The target was an ELMO domain-containing protein from Mesangiospermae.

Target sequence: MFLCIITESFQRLLNKQDGHRAEWEYPFAVAGINISFMLTQMLDLKAGYPSSLSGICFLQLLEDDEMAFDNLFCVAFQMMDAQWLAKRATYMEFNDVLKSTRMELELELALEGISSVKDLPAYNLLR

Starting antibody Fv, with each chain numbered sequentially: VH: QVQLVQSGAEVKKPGESVKVSCKASGYTSTKRPIHWVRQAPGQGLEWMGWIIPRNGKTQYNEKFKGRVTITADKSTSTAYMELSSLRSEDTAVYYCARIAVDVQYWGQGTTVTVSS VL: DIQMTQSPSSLSASVGDRVTITCKASQNIDIYLAWYQQKPGKAPKLLISSANILGSGVPSRFSGSGSGTDFTLTISSLQPEDFATYFCQQIYRLPFTFGQGTKVEIK

Folding the sequences together gives this model.
Amino acid sequence: MFLCIITESFQRLLNKQDGHRAEWEYPFAVAGINISFMLTQMLDLKAGYPSSLSGICFLQLLEDDEMAFDNLFCVAFQMMDAQWLAKRATYMEFNDVLKSTRMELELELALEGISSVKDLPAYNLLR
Amino acid sequence: QVQLVQSGAEVKKPGESVKVSCKASGYTSTKRPIHWVRQAPGQGLEWMGWIIPRNGKTQYNEKFKGRVTITADKSTSTAYMELSSLRSEDTAVYYCARIAVDVQYWGQGTTVTVSS
Amino acid sequence: DIQMTQSPSSLSASVGDRVTITCKASQNIDIYLAWYQQKPGKAPKLLISSANILGSGVPSRFSGSGSGTDFTLTISSLQPEDFATYFCQQIYRLPFTFGQGTKVEIK
């Protein structure tokens, strides 16, 4: 389901046809599963409520917007893609890029001014 | 232009309670926590708990074990911290704060003195 | 709880000296560490966020480094207004905990 709500920008990523993109089609499905799992972990519900600033913010976004998880998934995927391309990463660097993506997203969620997914600096990647 | 302004100093006896107020002015989101932190004379800083004003959710440092109650009144943009069953060890400056990864706002502090 | 241990607990230095303060976390806090300056009678002032990001209006002689468990605050050339107490704080996981502080005094 995470792909069925993909914005126009994500559809452009799926439709790009160059040699570099073609050899990484397998990573897209794996990336989607890992990003979904990452977002679930950020809520840290072991104690019944998140214990981090990013988890608190994420939970607040979900309370106000039923689409927050899906929108944040799209943002995280675009962040990962941008980092992947900038580093010219290969499949062997997948976990490093995922970890870096998580760190960047967690930092943005912990910013003072975030009241919706649209307030995230990385939201501009969906345009 | 965000400011956190706290209530004035208090002198209390052991066994009493104290309630410190923290009024926010300027732009602040009610979805983000107001924190309470204290500092005993000559000591370090100690996190006490937080409240999210919009929904009233709180989390507390277990060290205070049911003695601390944090509340908020959205209509006045004011958070409150009440500490009960005061002991001499509770003598401290009490701060409210907005703590984010990029920016922070701190109240001026409220001195609470607990003496017999 | 994540314990934050600073060293040294105090130091004496002269204007112009390079000052280094360390902070060690009892577990991995990634980069979620802040440094504060506090002068007597005042609230803490944020110096460094995210281990190495200089706070707004903070002079460039302040810098931070580290990740994981070991962090360092450096003042490259100490100025008269820098004599204060410095604290680290982790904002990784509740309860947010502070180091015990490092007092920087005039020699």

All structures and binding outcomes described here were predicted by computation, and none was measured in an assay.

## Mutant 1: light-chain Asp30 and Tyr32

Glutamate in place of light-chain Asp30, with phenylalanine in place of light-chain Tyr32, outperformed the starting design in silico. The aspartate had made no stable contact, whereas the longer glutamate reached target Met103, although it lay near the like charge of target Glu106. Phenylalanine gave up the tyrosine's hydrogen bond to Glu106 but rested against both that residue and target Leu107. The added packing may have outweighed the polar costs, though neither substitution was tested alone. Both were carried forward, and this mutant became the reference, the design to which new mutants were compared.

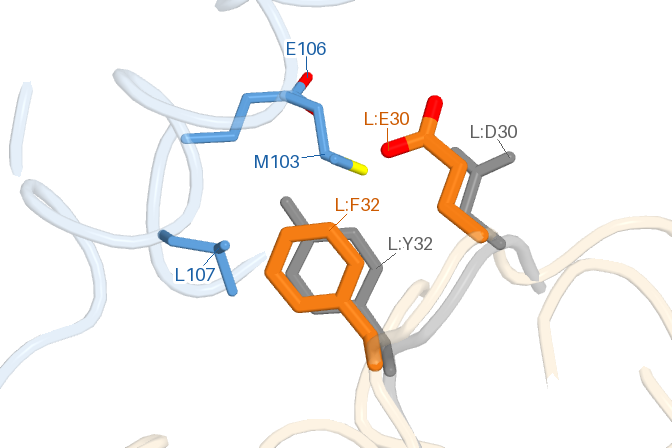
Light-chain Glu30 and Phe32 (orange) in place of aspartate and tyrosine (gray), with target Met103, Glu106 and Leu107 (blue). Only one of the repeated predictions is pictured each time, with dashes for its possible hydrogen bonds; the text goes by what most predictions agree on, which may be fewer bonds.

## Mutant 2: heavy-chain Tyr105 and light-chain Tyr92

Leucine in place of heavy-chain Tyr105 and glycine in place of light-chain Tyr92 were together predicted to weaken binding. Leucine lost a marginal contact with target Glu112, while glycine, like the tyrosine before it, only grazed the target around Ser51 and Ser52. Elsewhere, light-chain Arg93 lost its salt bridge to target Asp44, and heavy-chain Arg98 its packing against Glu112. One or both tyrosines may therefore have helped to position their neighbours. The reference was retained.

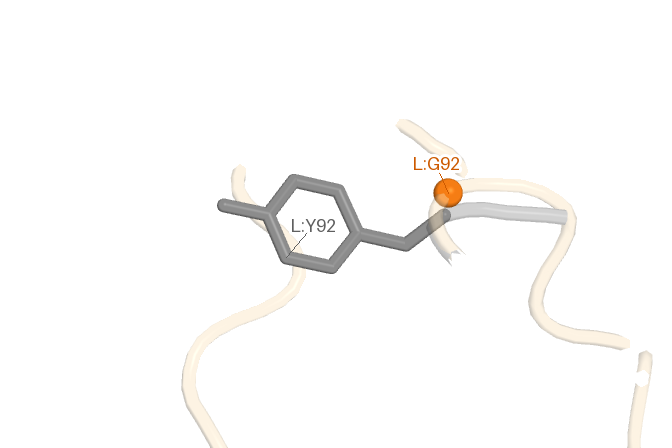
Glycine in place of light-chain Tyr92, with no target residue near enough to be shown.

## Mutant 3: heavy-chain Arg54 and light-chain Phe96

With tyrosine in place of both heavy-chain Arg54 and light-chain Phe96, the mutant was inferior by the score and was set aside. The arginine's salt bridge to target Asp64 gave way to glancing contacts with target Gln60 and Asp64. At light-chain position 96, nonpolar packing against target Leu53 was exchanged for a hydrogen bond to its backbone. That bond apparently did not repay the lost charge pair and packing, perhaps because a hydroxyl must shed water to enter an interface.

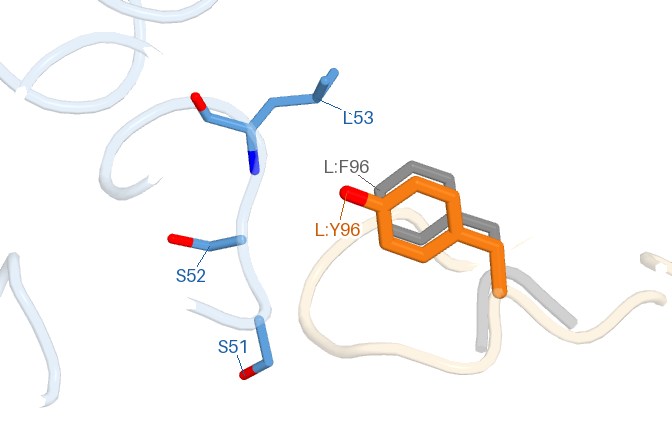
Tyrosine in place of light-chain Phe96, beside target Ser51, Ser52 and Leu53.

## Mutant 4: heavy-chain Arg32 and Ile99

Glutamine in place of heavy-chain Arg32, combined with tryptophan in place of heavy-chain Ile99, left predicted binding about the same. The arginine had lain against target Cys57 and donated hydrogen bonds to the backbone of target Leu109 and Ile114; glutamine held no lasting contact. Tryptophan, for all its bulk, only brushed target Leu53, as isoleucine had. The contacts did not explain why the losses cost so little. Neither substitution was kept.

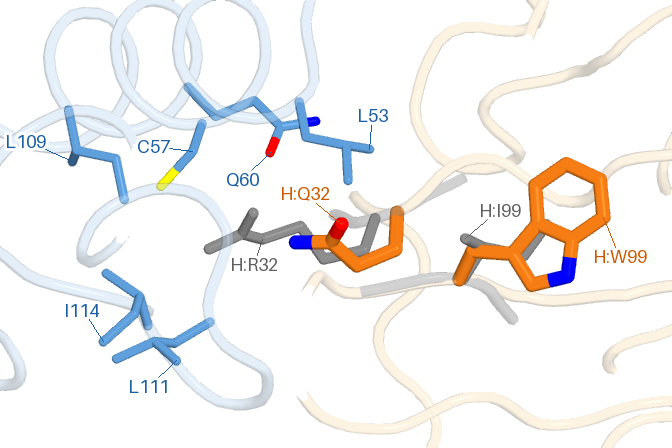
Glutamine and tryptophan in place of heavy-chain Arg32 and Ile99, with target Leu53, Cys57, Leu109 and Ile114 among the residues shown.

## Mutant 5: heavy-chain Asp102 and Tyr105

A mutant with glycine in place of both heavy-chain Asp102 and Tyr105 greatly underperformed the reference in silico and was discarded. The aspartate had fitted against target Leu111 and hydrogen-bonded to the backbone of target Glu112, which the tyrosine also skimmed. Neither glycine engaged the target. Besides removing these contacts, the glycines may have made the third heavy-chain loop more flexible and so more costly to order on binding.

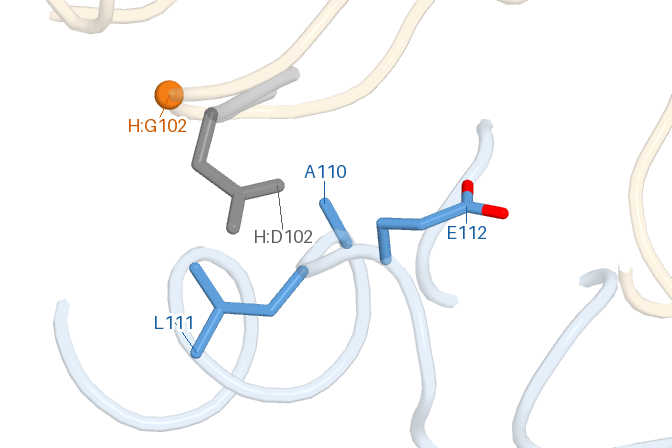
Glycine in place of heavy-chain Asp102, opposite target Ala110, Leu111 and Glu112.

## Mutant 6: heavy-chain Ile99 and light-chain Arg93

Asparagine in place of heavy-chain Ile99 and tyrosine in place of light-chain Arg93 were predicted to weaken binding severely. The arginine's salt bridge to target Asp44 became a hydrogen bond from a neutral side chain, and its packing shifted from target Ser52 to Ser51. Relief from the nearby positive charge of target Arg102 evidently did not compensate. Asparagine kept only the isoleucine's faint contact with target Leu53, but its polarity may have unsettled the loop. The reference stood.

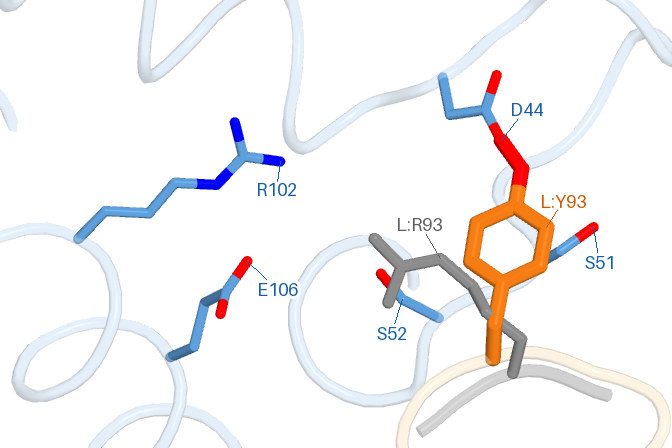
Tyrosine in place of light-chain Arg93, with target Asp44, Ser51, Ser52, Arg102 and Glu106.

## Mutant 7: heavy-chain Arg32 and Lys57

Leucine in place of heavy-chain Arg32, with valine in place of heavy-chain Lys57, was about level with the reference by the score and was not adopted. Leucine could not reproduce the arginine's hydrogen bonds to the target backbone and lay at the fringe of target Leu53 and Glu112. Valine preserved the lysine's contact with target Tyr49. A new salt bridge between heavy-chain Arg54 and target Glu63 may have offset the losses.

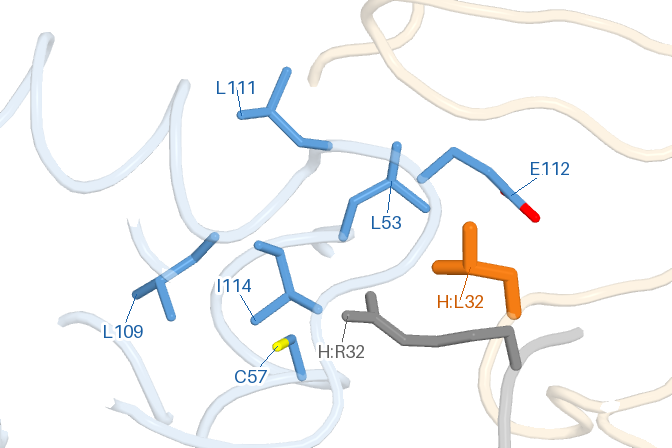
Leucine in place of heavy-chain Arg32, with target residues including Leu53, Cys57, Leu109, Glu112 and Ile114.

## Mutant 8: heavy-chain Asp102 and light-chain Phe96

Tyrosine in place of heavy-chain Asp102 and isoleucine in place of light-chain Phe96 gave a mutant far inferior by the score. In the reference, the aspartate met target Leu111 and Glu112, and the phenylalanine met target Leu53. The mutant could not be placed reliably on the target, so its contacts were unknown. Crowding by the tyrosine and loss of the flat ring at position 96 were only possible causes. Both substitutions were dropped.

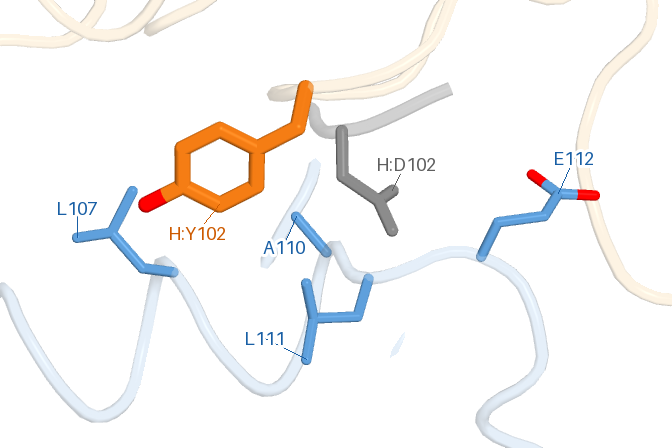
Tyrosine in place of heavy-chain Asp102, shown with target Leu107, Ala110, Leu111 and Glu112.

## Mutant 9: heavy-chain Tyr105 and light-chain Ser50

With leucine in place of heavy-chain Tyr105 and asparagine in place of light-chain Ser50, the design underperformed in silico by a wide margin. Leucine again lost the slight contact with target Glu112, while asparagine sat more closely against target Leu107 than serine had. A polar amide may have been a poor partner for that hydrocarbon side chain, but such modest changes did not account for the size of the decline. The reference was unchanged.

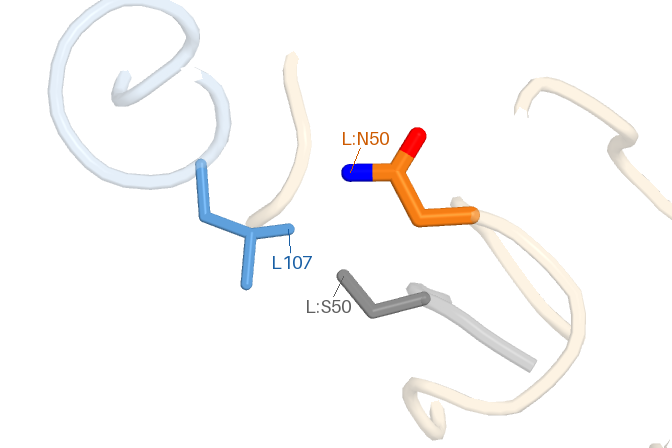
Asparagine in place of light-chain Ser50, next to target Leu107.

## Mutant 10: heavy-chain Lys31 and light-chain Ile31

Serine in place of heavy-chain Lys31 and methionine in place of light-chain Ile31 made little difference to predicted binding. Serine stayed against target Gln60 but lost the lysine's salt bridge to target Asp64 and its hydrogen bond to the backbone of target Ser115. Methionine kept contact with target Met103 but not Leu107. No new contact explained this tolerance, although polar interactions can be worth little where water competes for them. Neither substitution was carried forward.

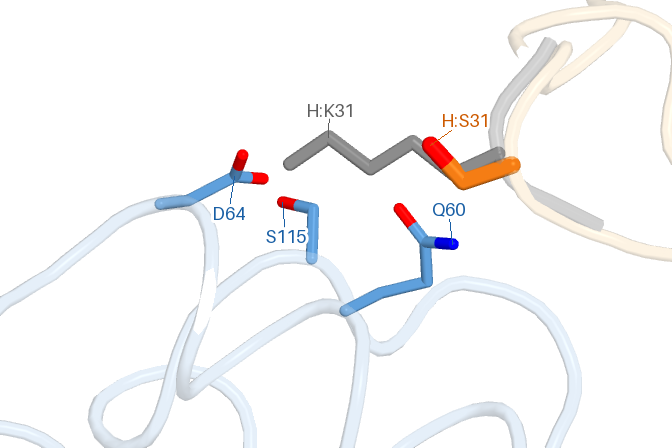
Serine in place of heavy-chain Lys31, with target Gln60, Asp64 and Ser115.

## Mutant 11: heavy-chain Asp102 and light-chain Arg93

Isoleucine in place of heavy-chain Asp102, together with leucine in place of light-chain Arg93, was predicted to weaken binding greatly. Isoleucine still met target Leu111, but the hydrogen bond to target Glu112 disappeared, as did the backbone bond between neighbouring heavy-chain Val101 and target Ala110. Leucine lay against target Ser51 and could not form the salt bridge to target Asp44. Nonpolar contact alone thus seemed insufficient at one or both positions, and the mutant was rejected.

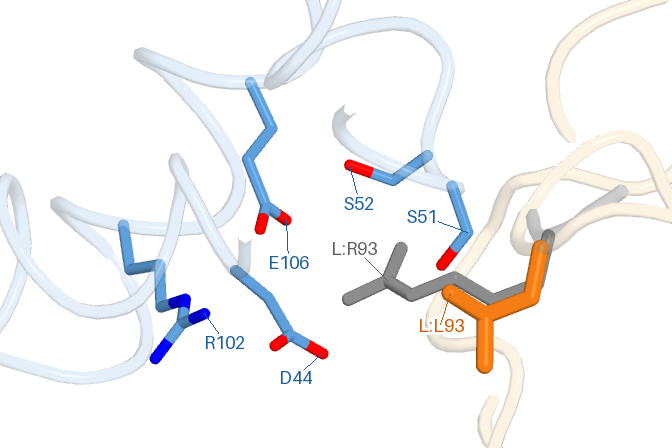
Leucine in place of light-chain Arg93, with target Asp44, Ser51, Ser52, Arg102 and Glu106.

## Mutant 12: heavy-chain Arg32 and light-chain Glu30

Lysine in place of heavy-chain Arg32 and tyrosine in place of light-chain Glu30 roughly matched the reference in silico and were not retained. Lysine still donated hydrogen bonds to the target backbone, now at Leu111 and Ile114. Tyrosine maintained the packing against target Met103 while removing the like charge near target Glu106. Reach to Met103 may therefore have mattered more than charge at light-chain position 30.

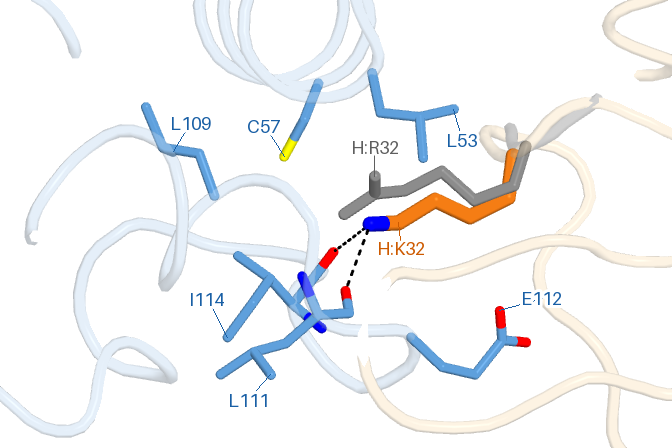
Lysine in place of heavy-chain Arg32, with target residues including Cys57, Leu109, Leu111 and Ile114.

## Mutant 13: heavy-chain Pro33 and Ile99

Alanine in place of heavy-chain Pro33, with phenylalanine in place of heavy-chain Ile99, was superior by the score. Proline, which has no backbone amide hydrogen, had only grazed target Ile56; alanine formed a hydrogen bond through its backbone to target Gln60. Adjacent heavy-chain Arg32 left target Cys57 and gained a salt bridge to target Glu112 and a hydrogen bond to its backbone, while heavy-chain Lys31 reached target Glu63. Heavy-chain Trp50 and Ile52 lost contact with target Tyr49.

Phenylalanine remained at the edge of target Leu53. The gain thus plausibly came from a resettling of the first heavy-chain loop, to which either substitution could have contributed. Both were kept in the new reference.

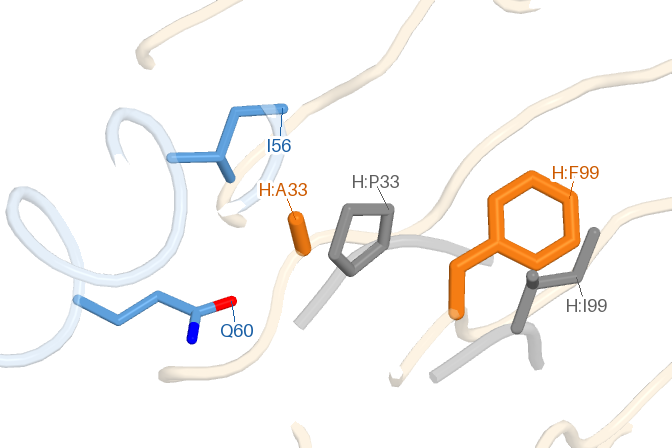
Alanine and phenylalanine in place of heavy-chain Pro33 and Ile99, with target Ile56 and Gln60.

## Mutant 14: heavy-chain Lys31 and light-chain Tyr92

Tyrosine in place of heavy-chain Lys31 and histidine in place of light-chain Tyr92 underperformed the new reference in silico. The lysine had lain along target Gln60 and Glu63, paired with target Asp64 and bonded to the backbone of target Ser115; tyrosine offered only a backbone hydrogen bond to Gln60. Histidine kept the faint contacts with target Ser51 and Ser52. Since serine had been tolerated at heavy-chain position 31 in the earlier reference, the ring's bulk or the change at position 92 may have mattered more than the lost charge. The mutant was set aside.

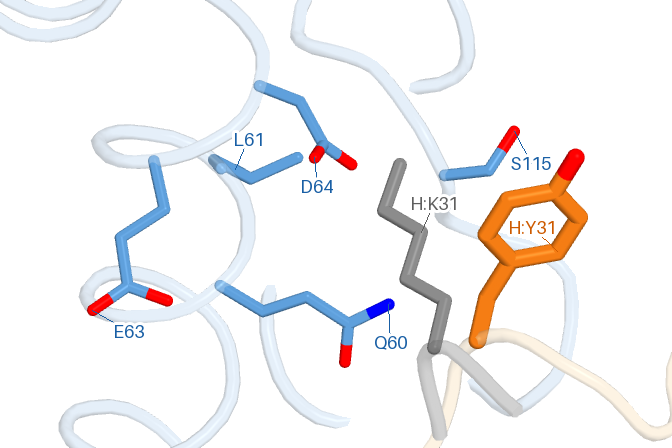
Tyrosine in place of heavy-chain Lys31, with target Gln60, Leu61, Glu63, Asp64 and Ser115.

## Mutant 15: light-chain Tyr92 and Leu94

Leucine in place of light-chain Tyr92 and proline in place of light-chain Leu94 were predicted to weaken binding sharply. Proline still rested against target Ser51, but the hydrogen bond between the two backbones was gone, probably because its ring nitrogen cannot act as a donor. Leucine at position 92 made no persistent contact. Farther away, heavy-chain Arg32 lost its bonds to target Glu112 and turned to target Cys57 and Leu111. Neither substitution was kept.

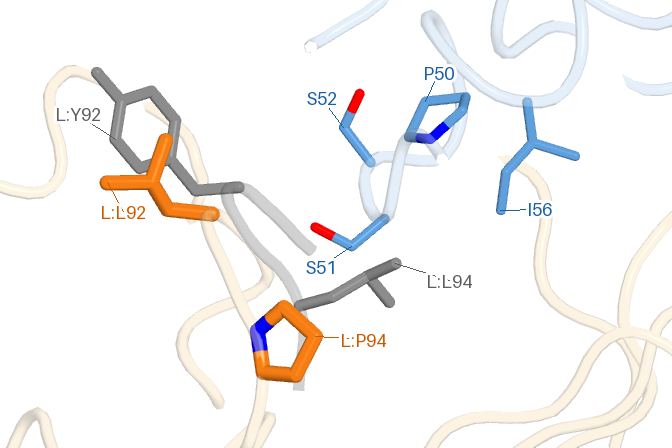
Leucine and proline in place of light-chain Tyr92 and Leu94, with target Pro50, Ser51, Ser52 and Ile56.

## The final design

Mutant 13 was the best overall and far outperformed the starting design in silico, with a confidently modelled interface. It carried light-chain Glu30 and Phe32 and heavy-chain Ala33 and Phe99.

Final sequence: VH: QVQLVQSGAEVKKPGESVKVSCKASGYTSTKRAIHWVRQAPGQGLEWMGWIIPRNGKTQYNEKFKGRVTITADKSTSTAYMELSSLRSEDTAVYYCARFAVDVQYWGQGTTVTVSS VL: DIQMTQSPSSLSASVGDRVTITCKASQNIEIFLAWYQQKPGKAPKLLISSANILGSGVPSRFSGSGSGTDFTLTISSLQPEDFATYFCQQIYRLPFTFGQGTKVEIK

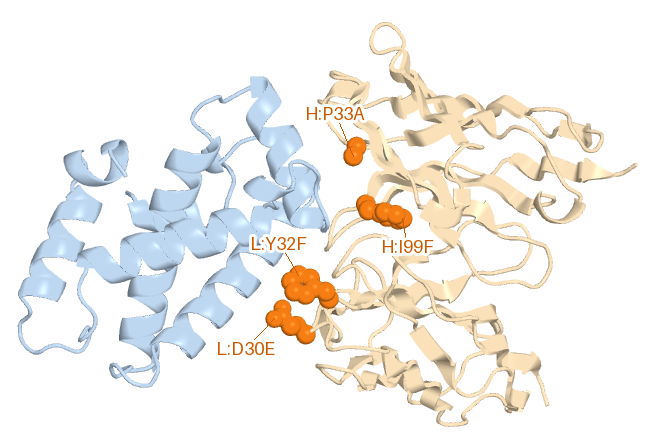
The whole final complex, with the target in pale blue, the binder in pale orange and the side chains that differ from the start as orange spheres.

## What the predictions favored

Because substitutions came in pairs, preferences at single positions were inferences. At target Ala110 to Ile114, the predictions favored hydrogen bonds to the backbone, notably from heavy-chain Val101 and the short, polar Asp102, with heavy-chain Arg32 and Arg98 pairing with target Glu112. Along the target helix bearing Gln60, Glu63 and Asp64, the best design offered basic and polar groups from heavy-chain Lys31, Arg54 and Asn55 and an available backbone at Ala33. Heavy-chain positions 31 and 32 had tolerated some replacements in the earlier reference.

Nonpolar surfaces were met by packing: light-chain Phe96 against target Leu53, heavy-chain Trp50 against target Ile56 and Leu59, and light-chain Ile31 and Phe32 against target Met103 and Leu107. Light-chain position 30 appeared to suit a side chain long enough to reach Met103. In the final model its glutamate also paired with target Arg102, and light-chain Arg93 paired with target Glu106 rather than Asp44.

The predictions disfavored every mutant that replaced heavy-chain Asp102 or light-chain Arg93 or Phe96, as well as those that replaced the peripheral heavy-chain Tyr105 or light-chain Tyr92. They also argued against asparagine at light-chain position 50 or heavy-chain position 99, and against proline at light-chain position 94, where they favored a backbone free to bond with target Ser51.